# Shaping a nanobody against the ribonuclease P protein

A lone glutamate stands out among the lysines and mostly nonpolar residues of this site on the ribonuclease P protein component from Pseudomonadota.

Target sequence: MLKVLILKKRKDFVRVAQGLKVAAPGLILQAAQSLSSPHREIPEDGCFLGYTVTKKVGKAHIRNRSKRRLRAAAREVFPDNARAKTDYVLIGRYNTADIEFKKLVSEMKKALCKINKMMSEPQDKTDAKKADDIAD

Starting nanobody: QVQLVESGGGLVQAEGSLRLSCLVSGDILSVNAIGWYRQAPGKQREFVARILSGGATEYADSVRGRFTISKDNSKKTLYLQMGSLQPEDTAVYYCRLYDEDDYWGQGTQVTVSS

Computed backbone of the complex, before any changes:
Amino acid sequence: MLKVLILKKRKDFVRVAQGLKVAAPGLILQAAQSLSSPHREIPEDGCFLGYTVTKKVGKAHIRNRSKRRLRAAAREVFPDNARAKTDYVLIGRYNTADIEFKKLVSEMKKALCKINKMMSEPQDKTDAKKADDIAD
Amino acid sequence: QVQLVESGGGLVQAEGSLRLSCLVSGDILSVNAIGWYRQAPGKQREFVARILSGGATEYADSVRGRFTISKDNSKKTLYLQMGSLQPEDTAVYYCRLYDEDDYWGQGTQVTVSS
Repeated sequence: MLKVLILKKRKDFVRVAQGLKVAAPGLILQAAQSLSSPHREIPEDGCFLGYTVTKKVGKAHIRNRSKRRLRAAAREVFPDNARAKTDYVLIGRYNTADIEFKKLVSEMKKALCKINKMMSEPQDKTDAKKADDIAD
Repeated sequence: QVQLVESGGGLVQAEGSLRLSCLVSGDILSVNAIGWYRQAPGKQREFVARILSGGATEYADSVRGRFTISKDNSKKTLYLQMGSLQPEDTAVYYCRLYDEDDYWGQGTQVTVSS
């Protein structure tokens, strides 16, 4: 199981937003390679995860509910499916607070598998580079 | 609704060059990641190159140094400049716009003769 750590710095949220994204009906998922800094070590067996729900989604209680549901779904999905050394951001959409939870989990898993494949694509076809790419 | 139309494929000799274009209908080229894939007969479609939404480029190892991806937002066009072409580069080349349902073009054939 992969460690899922908290993405904390706004700089990292901005950088991840410039990477890859996958949209699903109940969420958007962004990803980029983790970057070392003087104040953050990148574990061999870990990833970083942040959450964003903009004011366009709704009032504070709707945004907080959306974040809680994303965190709950991520606890089910990320440890077994996340890619090491990767920064992720989950973004709430207008229906994140109300979509059926099983569907939110399913959409998150599909988005995560898809974005991980996209993250690995520049390394595909090179001999002996990524055993986990081959295991898909 | 977004449509992608590739052009510029054709027959070229080994070591030759070719420039592919992908015209994007709609005004989302400037904000979405977009890239090129290829599929040779009997093989799976594989990644070639892409431009991320922030402008960074990524290449498959097999084409790094030989191919250059670029885009022109004012013309709504993605380009792939292919140099030092080899027979192994023979494939149908597709452009892909990364979005919820992914948009794919119809493809353009590139054939590299030895």

All structures and binding outcomes here are computed predictions, not measurements. Residues are numbered sequentially along each chain, without an antibody numbering scheme.

The glutamate is target E121, which shares a helical stretch with K110, K114, M118 and P122. Beside it, target A17 to A24 runs from a helix into a strand. Each trial mutates the nanobody and is compared with the parent sequence, the best design up to that point.

## Trial 1: E58F

In CDR2, E58 rests against target P122. Would phenylalanine make a better partner for the proline?

The mutation is predicted to be strongly deleterious, and the complex cannot be modelled with confidence. Aromatic rings often stack well on proline, but this position may need a flexible or charged side chain.

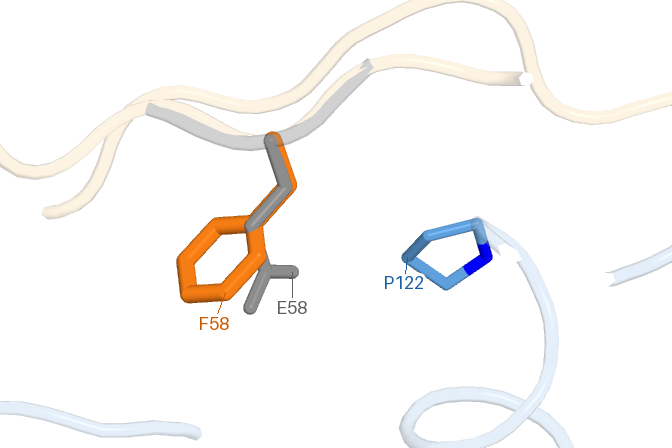
E58F overlaid on the parent's pose near target P122, with the old side chain gray, the new one orange and target residues blue. Dashes in these pictures mark polar contacts in a single prediction; the description keeps to bonds found in a majority of the models.

## Trial 2: Y98F

Y98 in CDR3 lies against target M118. What happens when its hydroxyl is removed?

The variant is a poorer predicted binder, with no reliable pose. The parent shows no hydrogen bond from that hydroxyl to the target, so the contacts leave the loss unexplained.

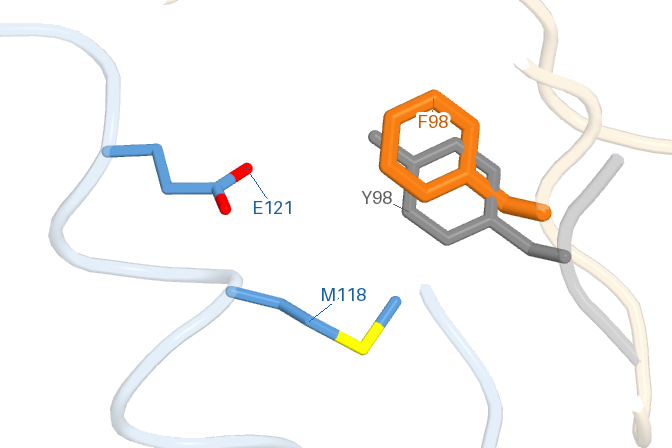
Y98F with target M118 and E121.

## Trial 3: R50W+E100V

R50 in CDR2 touches target L20 and P122, hydrogen-bonds to the M118 backbone and pairs with E121. E100 in CDR3 touches target A23 and pairs with R93. Can nonpolar residues replace both?

The modelled interface deteriorates sharply, and no dependable pose emerges. Tryptophan probably cannot reproduce arginine's polar contacts, but the two mutations' effects cannot be separated.

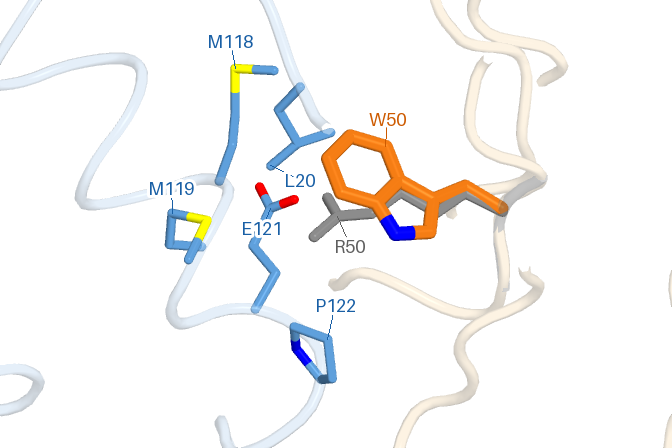
R50W laid onto the parent's pose, near target L20, M118, E121 and P122.

## Trial 4: V31H+S53I

V31 in CDR1 has no stable target contact, while S53 in CDR2 hydrogen-bonds to the backbone of target A17 and Q18. How do two larger side chains fare?

The pair is predicted to be beneficial and enters the parent sequence. H31 grazes target K21, while I53 packs against Q18 and forms a backbone-to-backbone hydrogen bond with G19. Closer pairing with the target's backbone may explain the gain, though neither mutation is tested alone.

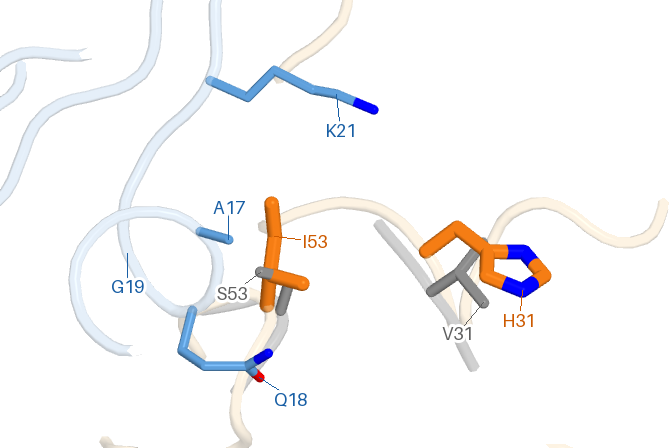
V31H+S53I with target A17, Q18, G19 and K21.

## Trial 5: I53L

I53 meets target Q18 with its side chain and G19 with its backbone. Does its isomer leucine serve equally well?

The modelled interface deteriorates. The pose shifts, and L53 keeps the Q18 packing but loses the G19 bond, although the nanobody's G54 gains a hydrogen bond to Q18. Isoleucine's branch next to the backbone may help hold the loop in register.

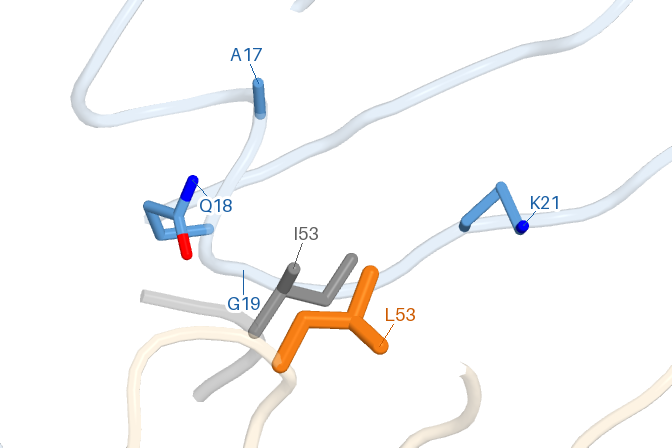
I53L with target A17, Q18, G19 and K21.

## Trial 6: L52R

L52 in CDR2 sits on target G19 and L20. What does arginine do here?

The variant is a much poorer predicted binder, and its placement is uncertain. A long, charged side chain probably fits badly on this small nonpolar patch.

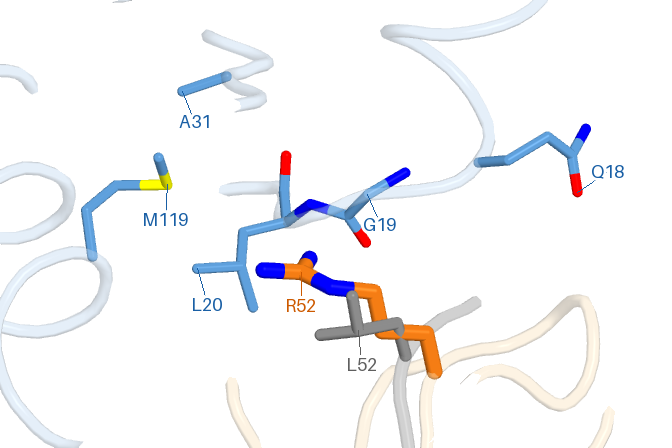
L52R overlaid on the parent's pose, near target Q18, G19, L20 and M119.

## Trial 7: N32Y+Y59I

N32 in CDR1 only brushes target K21, as Y59 in CDR2 does P122. What comes of changing these peripheral residues?

The combination is predicted to be deleterious. Both new side chains remain marginal contacts. As in trial 5, the nanobody's I53 backbone bond to target G19 disappears while G54 gains one to Q18, suggesting that CDR2 has been disturbed indirectly.

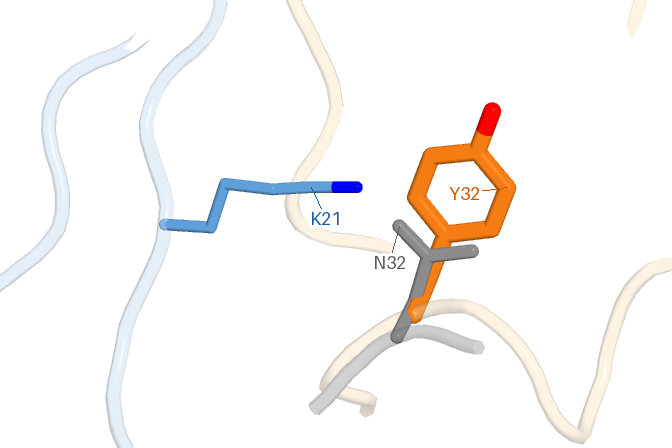
N32Y beside target K21.

## Trial 8: N32Y+L52Y

The parent's N32 skims target K21, and L52 covers G19 and L20. How does tyrosine suit both positions?

The modelled interface deteriorates greatly, leaving no trustworthy pose. Since a variant carrying N32Y still docks in trial 7, suspicion falls on L52Y. Like arginine, tyrosine may be too large and polar for this spot.

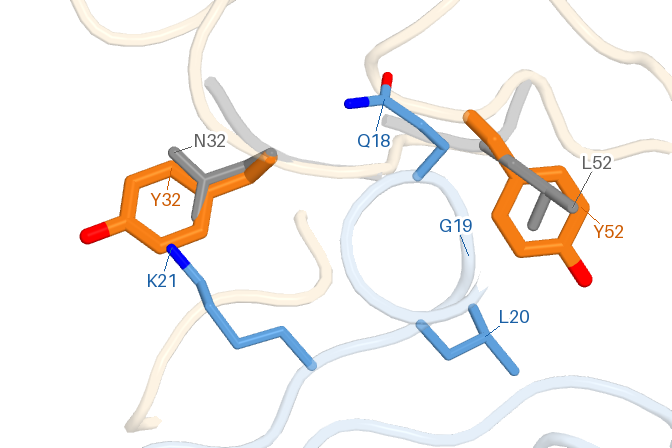
N32Y+L52Y laid onto the parent's pose, near target Q18, G19, L20 and K21.

## Trial 9: Y98M

Y98 still leans on target M118. What if methionine takes the ring's place?

The variant is a better predicted binder and becomes the parent sequence. M98 keeps the M118 contact, the pose shifts, and the nanobody's I53 now reaches target K21. A flexible side chain may let the surfaces settle together in a way that neither tyrosine nor phenylalanine allows.

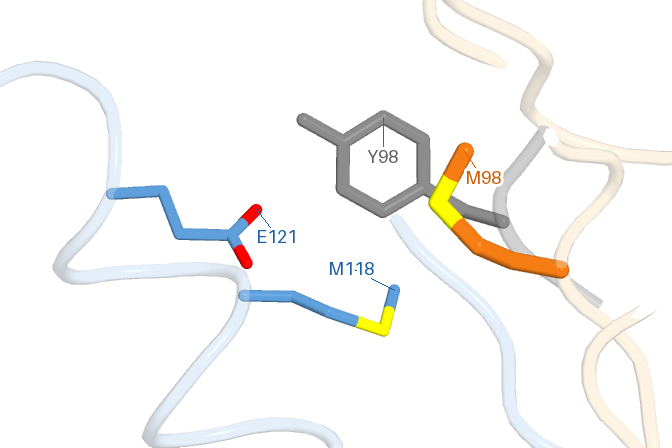
Y98M with target M118 and E121.

## Trial 10: E100I

In the current parent, E100 lies on target A23 and A24. With lysines nearby, what is the effect of trading its charge for isoleucine?

The modelled interface improves greatly, and the mutation is carried forward. I100 packs against target A23, A24, K110 and A111, and its backbone hydrogen-bonds to K114. As the pose shifts, the nanobody's D99 gains hydrogen bonds to A23 and K114, and I53 adds packing on G19. The alanines and the lysine's hydrocarbon stem apparently form a nonpolar niche between strand and helix that suits isoleucine better than a carboxylate.

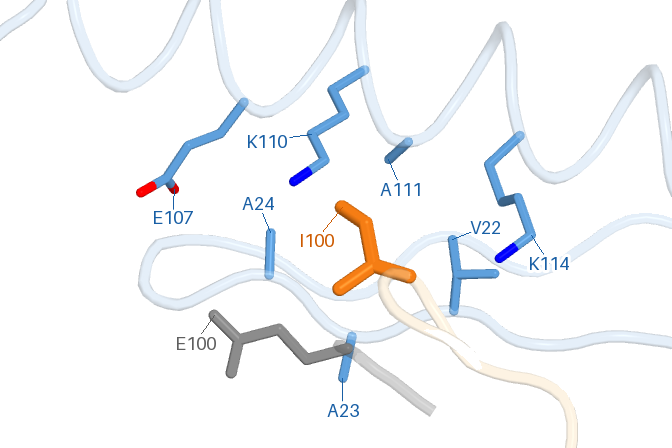
E100I with target A23, A24, K110, A111 and K114.

## Trial 11: D101G

D101 in CDR3 forms a salt bridge with target K110. How does the loop fare with glycine instead?

The change is predicted to be strongly deleterious, and the model finds no convincing pose. Glycine removes the charge pair and may also loosen the loop that presents I100.

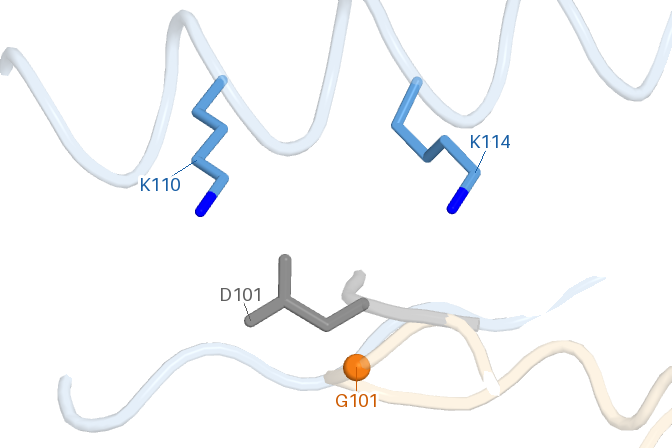
D101G overlaid on the parent's pose, near target K110 and K114.

## Trial 12: N32S+I100F

N32 lightly touches target K21, and I100 fills the space among A23, A24, K110 and A111. What follows from shrinking the first and enlarging the second?

The result is a much poorer predicted binder. S32 has no lasting target contact. F100 gains target P25 and a backbone bond with A23 but loses A111, and the nanobody's I53 no longer packs on G19. The ring may fit the niche less well, although N32S could share the blame.

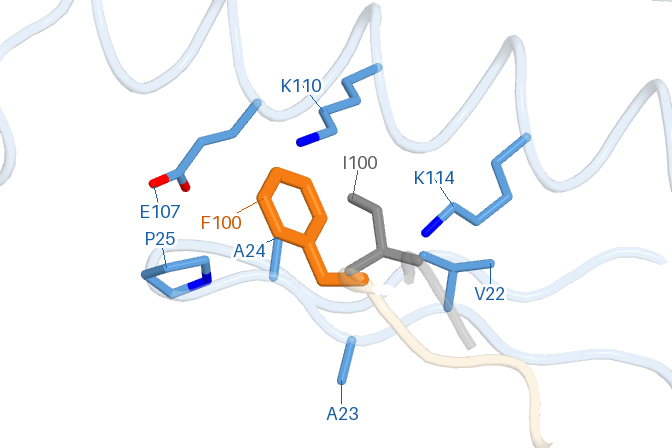
I100F with target A23, A24, P25, K110 and K114.

## Trial 13: H31L

H31 now hydrogen-bonds through its backbone to target K21. Does its side chain matter?

Leucine is predicted to be neutral, so the parent keeps histidine. L31 makes the same bond, which likely explains the tolerance: both residues offer the same backbone.

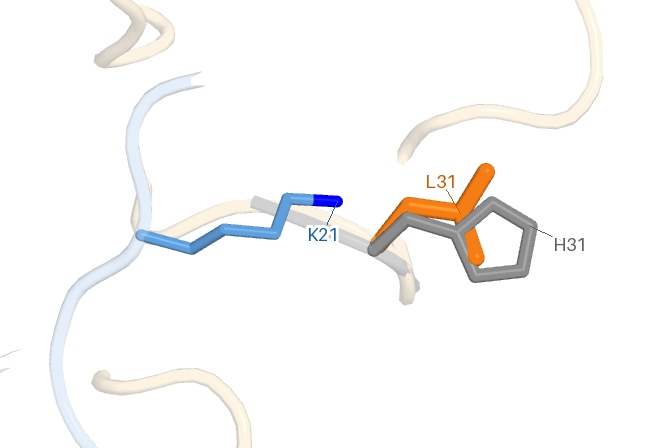
H31L beside target K21.

## Trial 14: Y59F+D99E

Y59 has no consistent target contact here. D99 hydrogen-bonds to the backbone of target A23, and its own backbone bonds to K114. How are two conservative mutations received?

The modelled interface deteriorates severely. F59 just reaches target P122, while E99 keeps the K114 bond but loses the one to A23. The nanobody's I53 also loses its G19 packing. Glutamate's extra carbon may misplace the carboxylate, though Y59F cannot be ruled out.

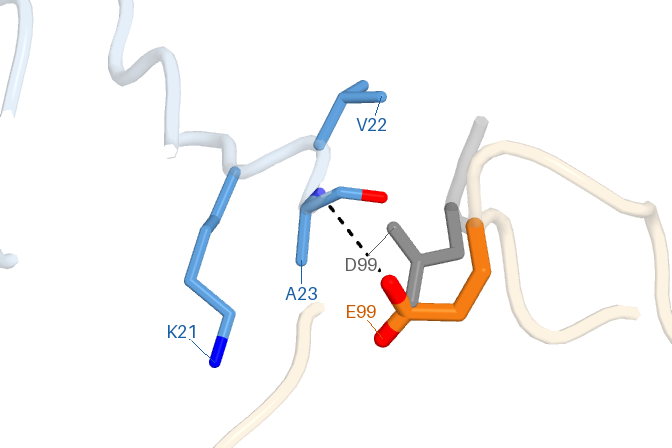
D99E with target K21, V22 and A23.

## Trial 15: I53V

I53 now packs on target Q18, G19 and K21 and pairs with the Q18 and G19 backbone. Is valine, branched alike but one carbon smaller, enough?

The mutation is predicted to be highly deleterious. V53 retains both backbone bonds but packs only on Q18, and new packing of the nanobody's R50 on target M118 does not compensate. Together with the leucine result, this suggests that both branching and reach matter.

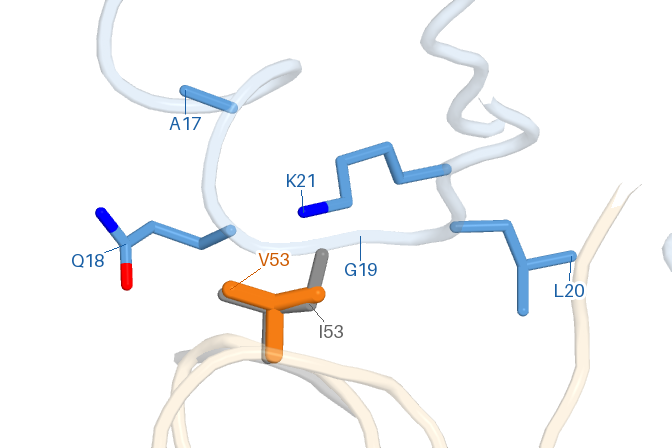
I53V with target Q18, G19, L20 and K21.

## Trial 16: R50K

R50 spans target L20 and P122 and hydrogen-bonds to the M118 backbone. Can lysine, with the same charge, stand in?

The variant is a poorer predicted binder. K50 keeps the M118 bond and the P122 contact but loses L20. Arginine's broad, flat tip probably bridges the two parts of the site better.

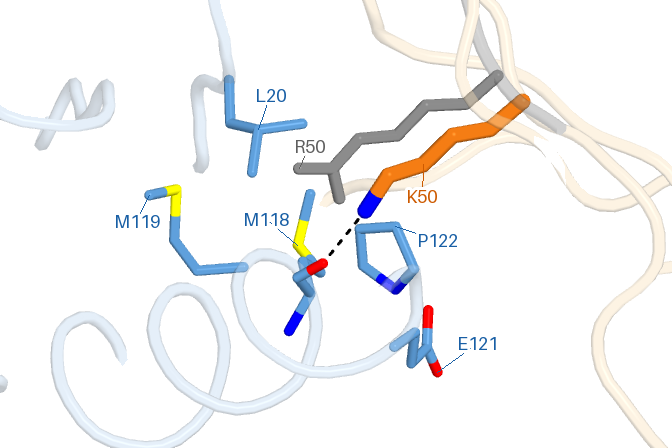
R50K with target L20, M118, E121 and P122.

## Trial 17: R96Y

R96 in CDR3 forms a salt bridge with target E121 but sits near the like-charged K114. How does uncharged tyrosine change the balance?

The modelled interface deteriorates markedly. Y96 makes no sustained target contact, and the pose shifts. The nanobody's R50 trades packing on target P122 for M118, and D101 loses its salt bridge to K110. The attraction to E121 seems to outweigh any repulsion from K114.

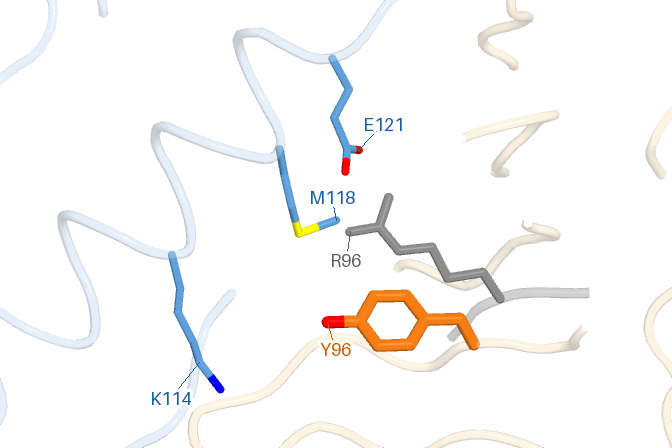
R96Y with target K114, M118 and E121.

## What this target wants from a binder

The best design carries V31H+S53I+Y98M+E100I. It is a far better predicted binder than the starting nanobody, and its interface is modelled with confidence.

Final sequence: QVQLVESGGGLVQAEGSLRLSCLVSGDILSHNAIGWYRQAPGKQREFVARILIGGATEYADSVRGRFTISKDNSKKTLYLQMGSLQPEDTAVYYCRLMDIDDYWGQGTQVTVSS

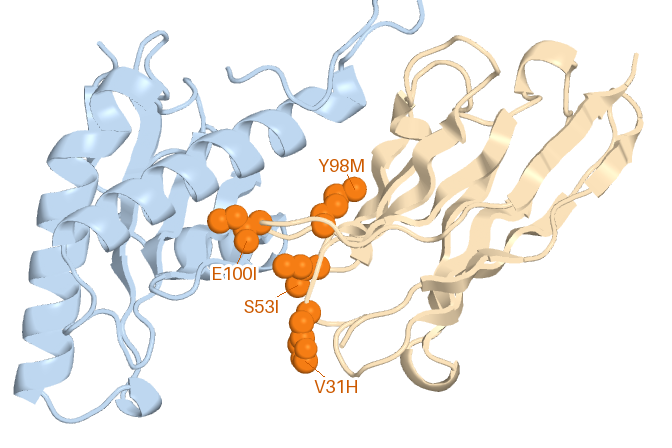
The final complex, with the target pale blue, the nanobody pale orange and side chains that differ from the start as orange spheres.

The predictions favor well-fitted, nonaromatic hydrophobic side chains at four nanobody positions: L52 on target G19 and L20, I53 along Q18, G19 and K21, flexible M98 on M118, and I100 between the strand's alanines and the helix.

They also favor keeping the charged residues around that core. Nanobody R96 pairs with target E121, D101 with K110 and D102 with K114, though D102 is never varied. Short D99 reaches the target's A23 backbone, R50 links L20 to M118 and P122, and E58 rests on P122. Framework Y37 and F47, also untested, cover target E121 and P122. Nanobody position 31 binds through its backbone in the model and accepts histidine or leucine.

The predictions argue against adding aromatic bulk, since every variant with a new aromatic side chain other than histidine fares worse, albeit often alongside a second mutation. They also discourage arginine at nanobody position 52 and removing the salt bridges at 96 or 101. Even close substitutes at 50 and 53 weaken predicted binding, so shape appears to count as much as chemical class.